The target is pyruvate kinase from Bacillota.

Target sequence: MEKGIIDRFEGNIAVIEINGITREFPKASLPKGSKAGDCVEIEAGEIRLDTEETTKRKKEIKDLMDELFE

Starting binder sequence: DEALRIIEPFFEKYSHLALPALREIRDVRRSLGPSPEGKRRILRIVRRFVDTMLARRPDDPIVLLGAVLFAGRFSPRLGRHYGRIARALAAANQ

Co-folded model of the target and the binder:
């Protein structure tokens, strides 16, 4: 099982970054509602949104920014 | 703050790179405070992160703008330096 972040969409291609390396996947293989910045889990070719991880990271970023730039 | 609203999406899009950098900066501030050594270490972290982002995504407007604004929060000189780089990259992306 691999974890990644959707980097961008180029037409029918989703570019996903996994461990610092970008890989291309068919956009159709992603869940509906997927957008750049969403965390994903990739297992046996299946791509699922990891909304809990995405939300967790957004919260941590906001908390760090509040502390660093208050 | 307008700059932070622009920087936040940049961090969210690349959270796996942004979070280690932000955590490292926080740790330096907590351990060294506003000391000259603390400031030097933070600027090195900022430069490393921004260089990495610009090398990885020289064609992403969110990255170009976010990197310049982020660097500028720590040093006006860094903001101007990366501003020149970002403008050159934007021109090349046409």

All structures and outcomes here are computed predictions, not measurements.

Q: What happens to affinity when L to R at position 4 is introduced into the binder?

A: Predicted affinity holds steady, so the starting design remains the baseline. In the first helix, L4 rests against target M65 and F69. Arginine gives up F69 for a salt bridge to target D66, but sits near the target's positive K62. Binder R57 also loses its salt bridge to target D7. Gains and losses may cancel.

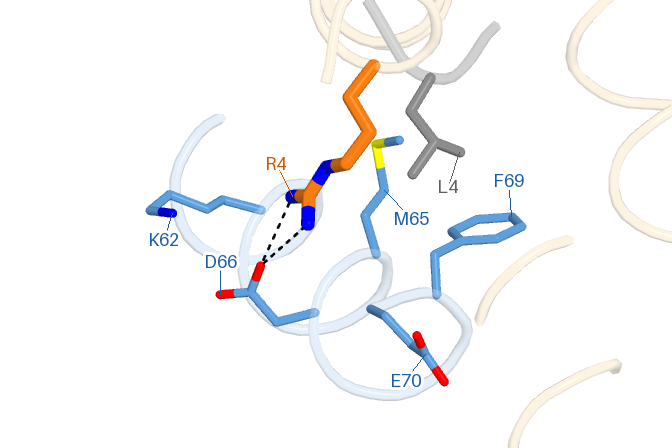
L to R at position 4, with the old side chain gray, the new one orange, and target K62, M65, D66 and F69 blue. These views use one predicted model apiece and draw its polar contacts as dashes; the discussion ignores those that don't recur across predictions.

Q: True or false: L to V at position 19 with R to K at position 30 would cost some binding.

A: True, predicted binding is lost, and neither substitution stays. In the second helix, the shorter valine still touches target E60 and I61 but misses target R57, while lysine drops the salt bridge to target E67. Either loss could matter.

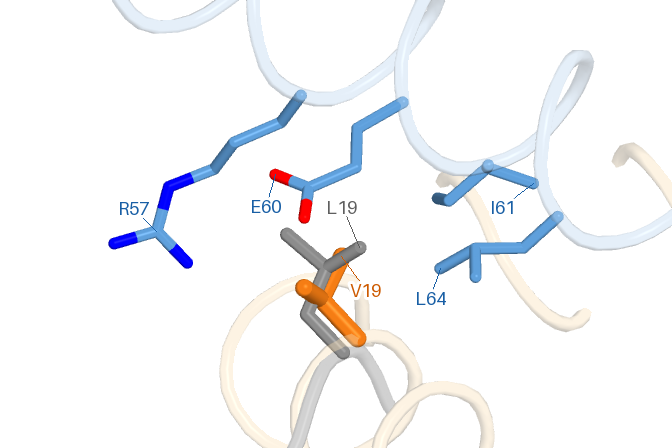
L to V at position 19, beside target R57, E60, I61 and L64.

Q: Does E to I at position 8 with F to R at position 74 improve binding?

A: No, predicted binding is far worse, and the baseline stands. Binder E8 and F74 originally lie against target M65 and F69, respectively. The variant cannot be placed reliably on the target, so its contacts offer no explanation.

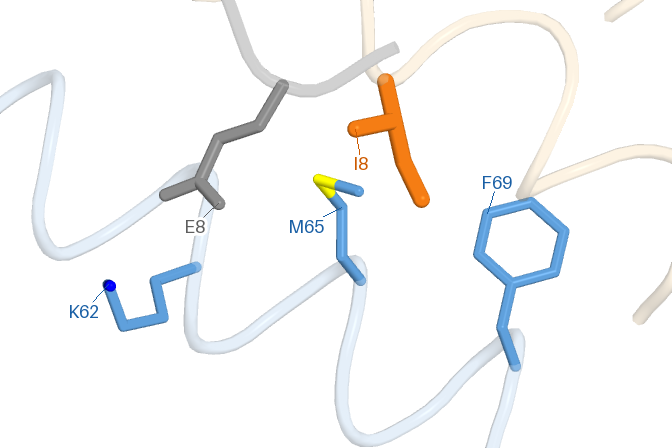
E to I at position 8, overlaid on the earlier pose near target K62, M65 and F69.

Q: Does I to L at position 7 with H to L at position 16 weaken binding?

A: No, modelled binding looks unaffected, and the baseline is unchanged. Binder L7 only grazes target M65, where isoleucine sat firmly. L16 still touches target E17 but lacks histidine's hydrogen bond to it and contact with target I5. Those interactions appear dispensable here.

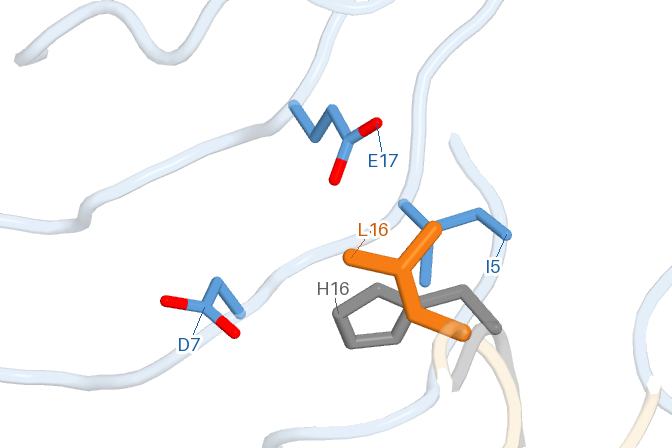
H to L at position 16 near target I5, D7 and E17, with the old binder overlaid on the new pose.

Q: Is binding lower or higher after R to A at binder position 57?

A: Neither; the prediction is essentially the same, so arginine stays. This loop residue pairs with target D7 but also presses against the like-charged target R8. Alanine removes both attraction and repulsion, which may balance out.

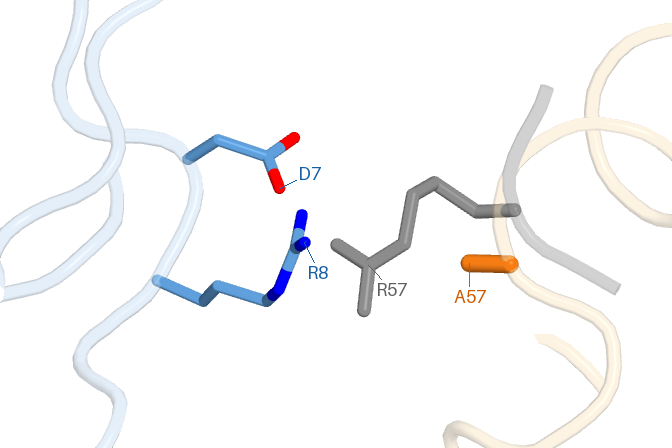
R to A at position 57, near target D7 and R8.

Q: What happens to affinity with K to R at position 13 and R to Q at position 73?

A: Predicted affinity rises, and this becomes the baseline. Binder R13 lies against target A36, whereas lysine hydrogen-bonded to the backbone of target D7. Position 73 touches target F69 either way. The new contact may help, but this round cannot separate the substitutions.

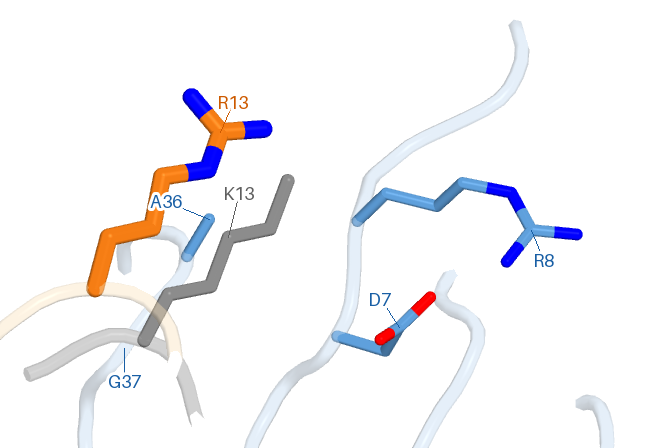
K to R at position 13, among target D7, R8, A36 and G37.

Q: True or false: Q to R at position 73 with P to R at position 76 would cost some binding.

A: False; predicted binding is retained, and the baseline stays. Arginine at 73 meets target F69 as glutamine does, and position 76 makes no lasting target contact in either form.

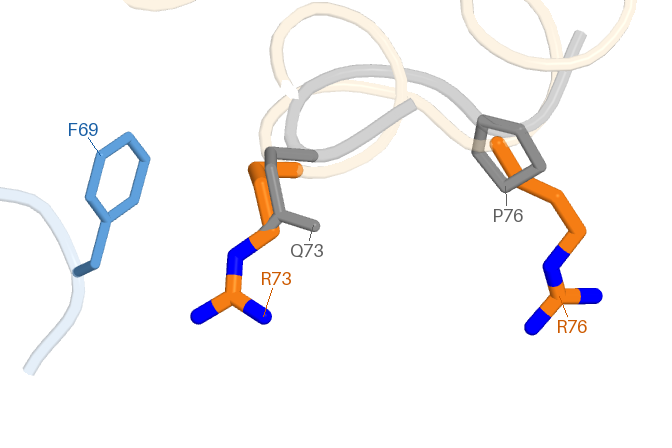
Q to R at position 73 and P to R at position 76, with target F69.

Q: Does I to W at position 25 with R to H at position 56 improve binding?

A: No, the pair is predicted to be roughly neutral and is not kept. Tryptophan extends position 25's contact from target L68 to F69 as well, but binder F74 loses its hold on F69. In the third helix, histidine replaces salt bridges to target D7 and E17 with a hydrogen bond to D7.

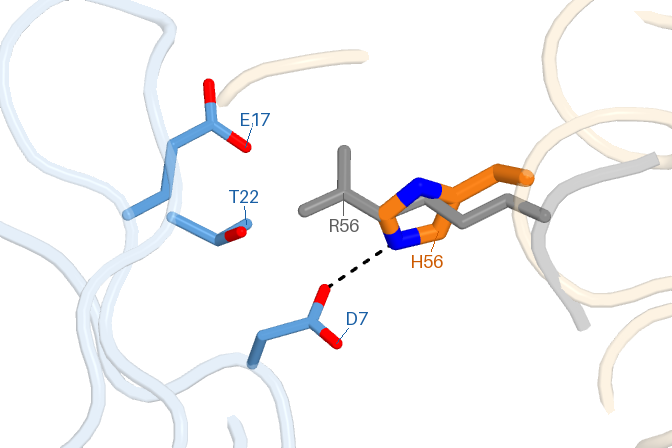
R to H at position 56, near target D7, E17 and T22.

Q: Does Q to R at position 73 alone weaken binding?

A: No, computed binding looks unaffected, and Q73 stays. Both side chains lean on target F69. Since undoing this substitution costs little, the earlier gain probably comes from binder R13.

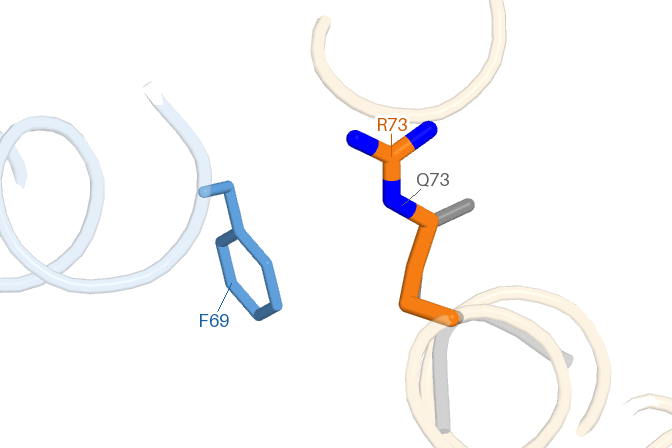
Q to R at position 73, beside target F69.

Q: Is binding lower or higher after R to L at position 26?

A: Neither; it is predicted to be essentially the same, and R26 remains. Leucine preserves the contacts with target L64 and E67 and adds L68. Arginine's hydrocarbon stem may therefore matter more here than its charge.

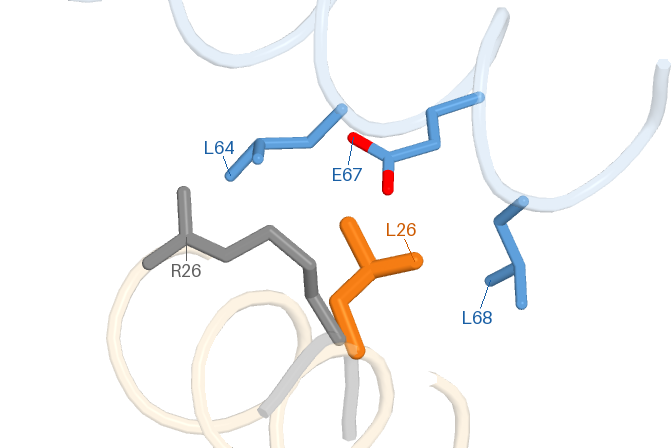
R to L at position 26, facing target L64, E67 and L68.

Q: What happens to affinity when L to F at position 22 is introduced?

A: Predicted affinity falls, so leucine stays. L22 touches target L64, while phenylalanine also reaches I61, M65 and L68. Elsewhere, binder H16 loses its hydrogen bond to target E17. The ring may crowd the target helix: more contact need not mean a better fit.

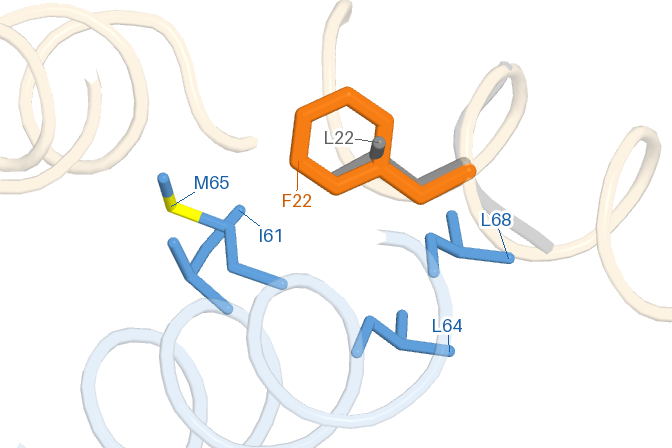
L to F at position 22, among target I61, L64, M65 and L68.

Q: True or false: R to Y at binder position 57 would cost some binding.

A: False; it gains predicted binding, and Y57 joins the baseline. Tyrosine removes the positive charge beside target R8 and lies against target D7, hydrogen-bonding to it. Binder H16 also switches its hydrogen bond from target E17 to D7. Alanine's neutral result suggests that these new contacts matter beyond charge removal.

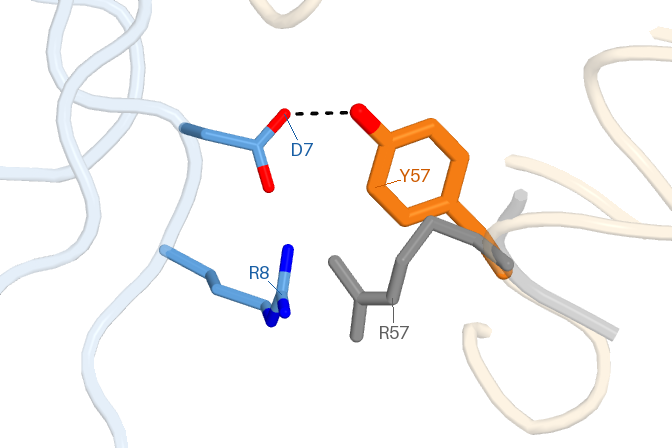
R to Y at position 57, near target D7 and R8.

Q: Does E to Q at position 8 with R to E at position 56 improve binding?

A: No, it makes predicted binding worse, and both are dropped. Binder Q8 still touches target M65, but E56 loses arginine's salt bridges to target D7 and E17. An acid suits those acidic partners poorly, making it the likelier cause.

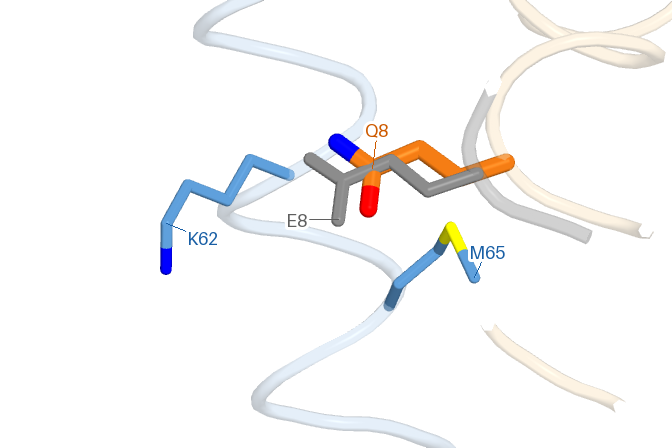
E to Q at position 8, beside target K62 and M65.

Q: Does I to L at position 25 with R to K at position 29 weaken binding?

A: No, modelled binding looks unaffected, and the baseline holds. Leucine, like isoleucine, rests on target L68. Lysine exchanges arginine's packing and backbone hydrogen bond at L68 for a bond to the backbone of target E67 and a salt bridge to target E70, apparently an even trade.

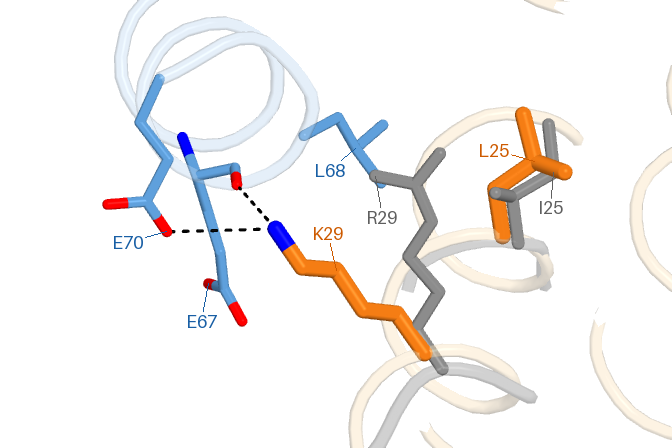
R to K at position 29 and I to L at position 25, with target E67, L68 and E70.

Q: Is binding lower or higher after R to M at position 26 and Y to S at position 57?

A: Much lower in the prediction, so neither is kept. Methionine retains target E67 and trades L64 for L68. Serine loses tyrosine's grip on target D7, plausibly undoing that gain, though both substitutions may contribute to so large a drop.

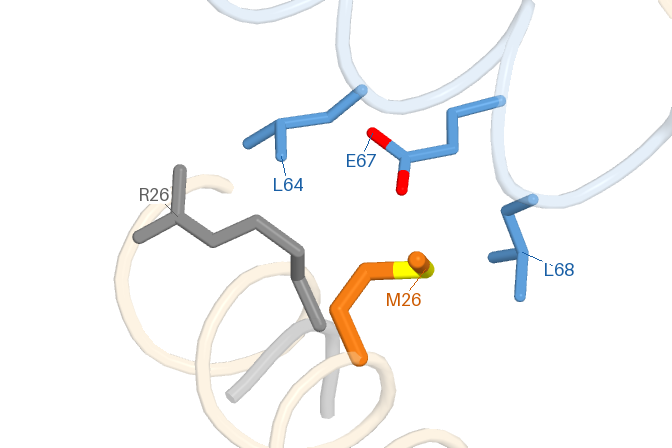
R to M at position 26, facing target L64, E67 and L68.

Q: What happens to affinity with L to R at position 4 and R to V at position 56?

A: Predicted affinity falls sharply, and the baseline stands. Binder R4 again trades target F69 for a salt bridge to D66. Valine loses the bridges to target D7 and E17, and binder R13 loses a hydrogen bond it makes to the D7 backbone in this baseline. Because R4 alone was neutral earlier, suspicion falls on V56.

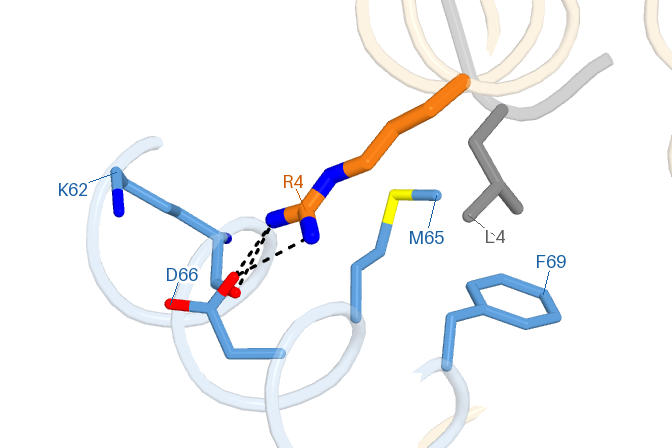
L to R at position 4, near target K62, M65, D66 and F69.

Q: True or false: R to W at position 13 with H to N at position 16 would cost some binding.

A: True, much predicted binding is lost, and both are discarded. Tryptophan merely brushes target I5, A36 and G37. Asparagine keeps target I5 and bonds to target R57, but leaves E17. Both positions lose their hydrogen bonds to target D7, a plausible cause.

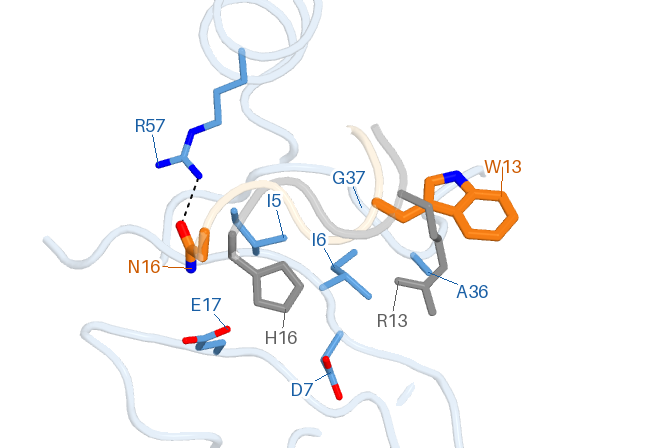
H to N at position 16 and R to W at position 13, with target I5, D7, E17, A36 and R57.

Q: Does R to K at position 29 with I to L at position 62 improve binding?

A: Yes, predicted binding improves, and both are kept. Binder K29 leaves target L68 and hydrogen-bonds to the backbone of E67. Position 62, in the fourth helix, has no stable target contact before or after. The contacts do not explain the gain, and neither substitution is tested alone.

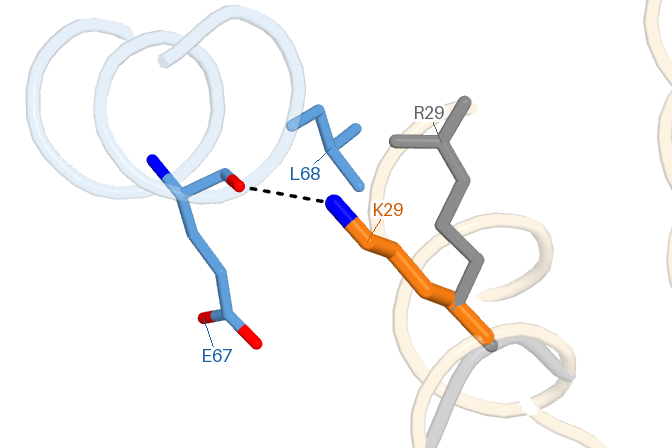
R to K at position 29, beside target E67 and L68.

This last baseline is the best design, with far better predicted binding than the start. It carries K to R at position 13, R to K at 29, R to Y at 57, I to L at 62 and R to Q at 73.

Final sequence: DEALRIIEPFFERYSHLALPALREIRDVKRSLGPSPEGKRRILRIVRRFVDTMLARYPDDPLVLLGAVLFAGQFSPRLGRHYGRIARALAAANQ

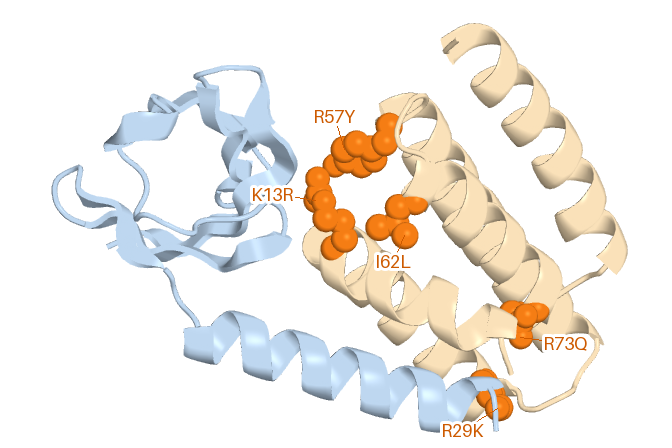
The final complex, with the target pale blue, the binder pale orange and the substituted side chains as orange spheres.

The predictions favor a largely hydrophobic face against target I61, L64, M65, L68 and F69, supplied by binder L4, I7, F11, L19, L22, I25, F70 and F74. Alongside it, binder R23 and R30 pair with target E60 and E67. Positions 4, 25, 26 and 73 tolerate some variation, whereas 22 prefers leucine to the bulkier phenylalanine.

Around target D7, E17 and A36, the predictions favor hydrogen-bond donors: arginine at binder position 13, tyrosine at 57 and arginine at 56, where histidine also appears tolerable. They argue against glutamate or valine at 56, tryptophan at 13 and serine at 57, and against changing L19 with R30 or E8 with F74 as tried here, although all these warnings come from paired substitutions.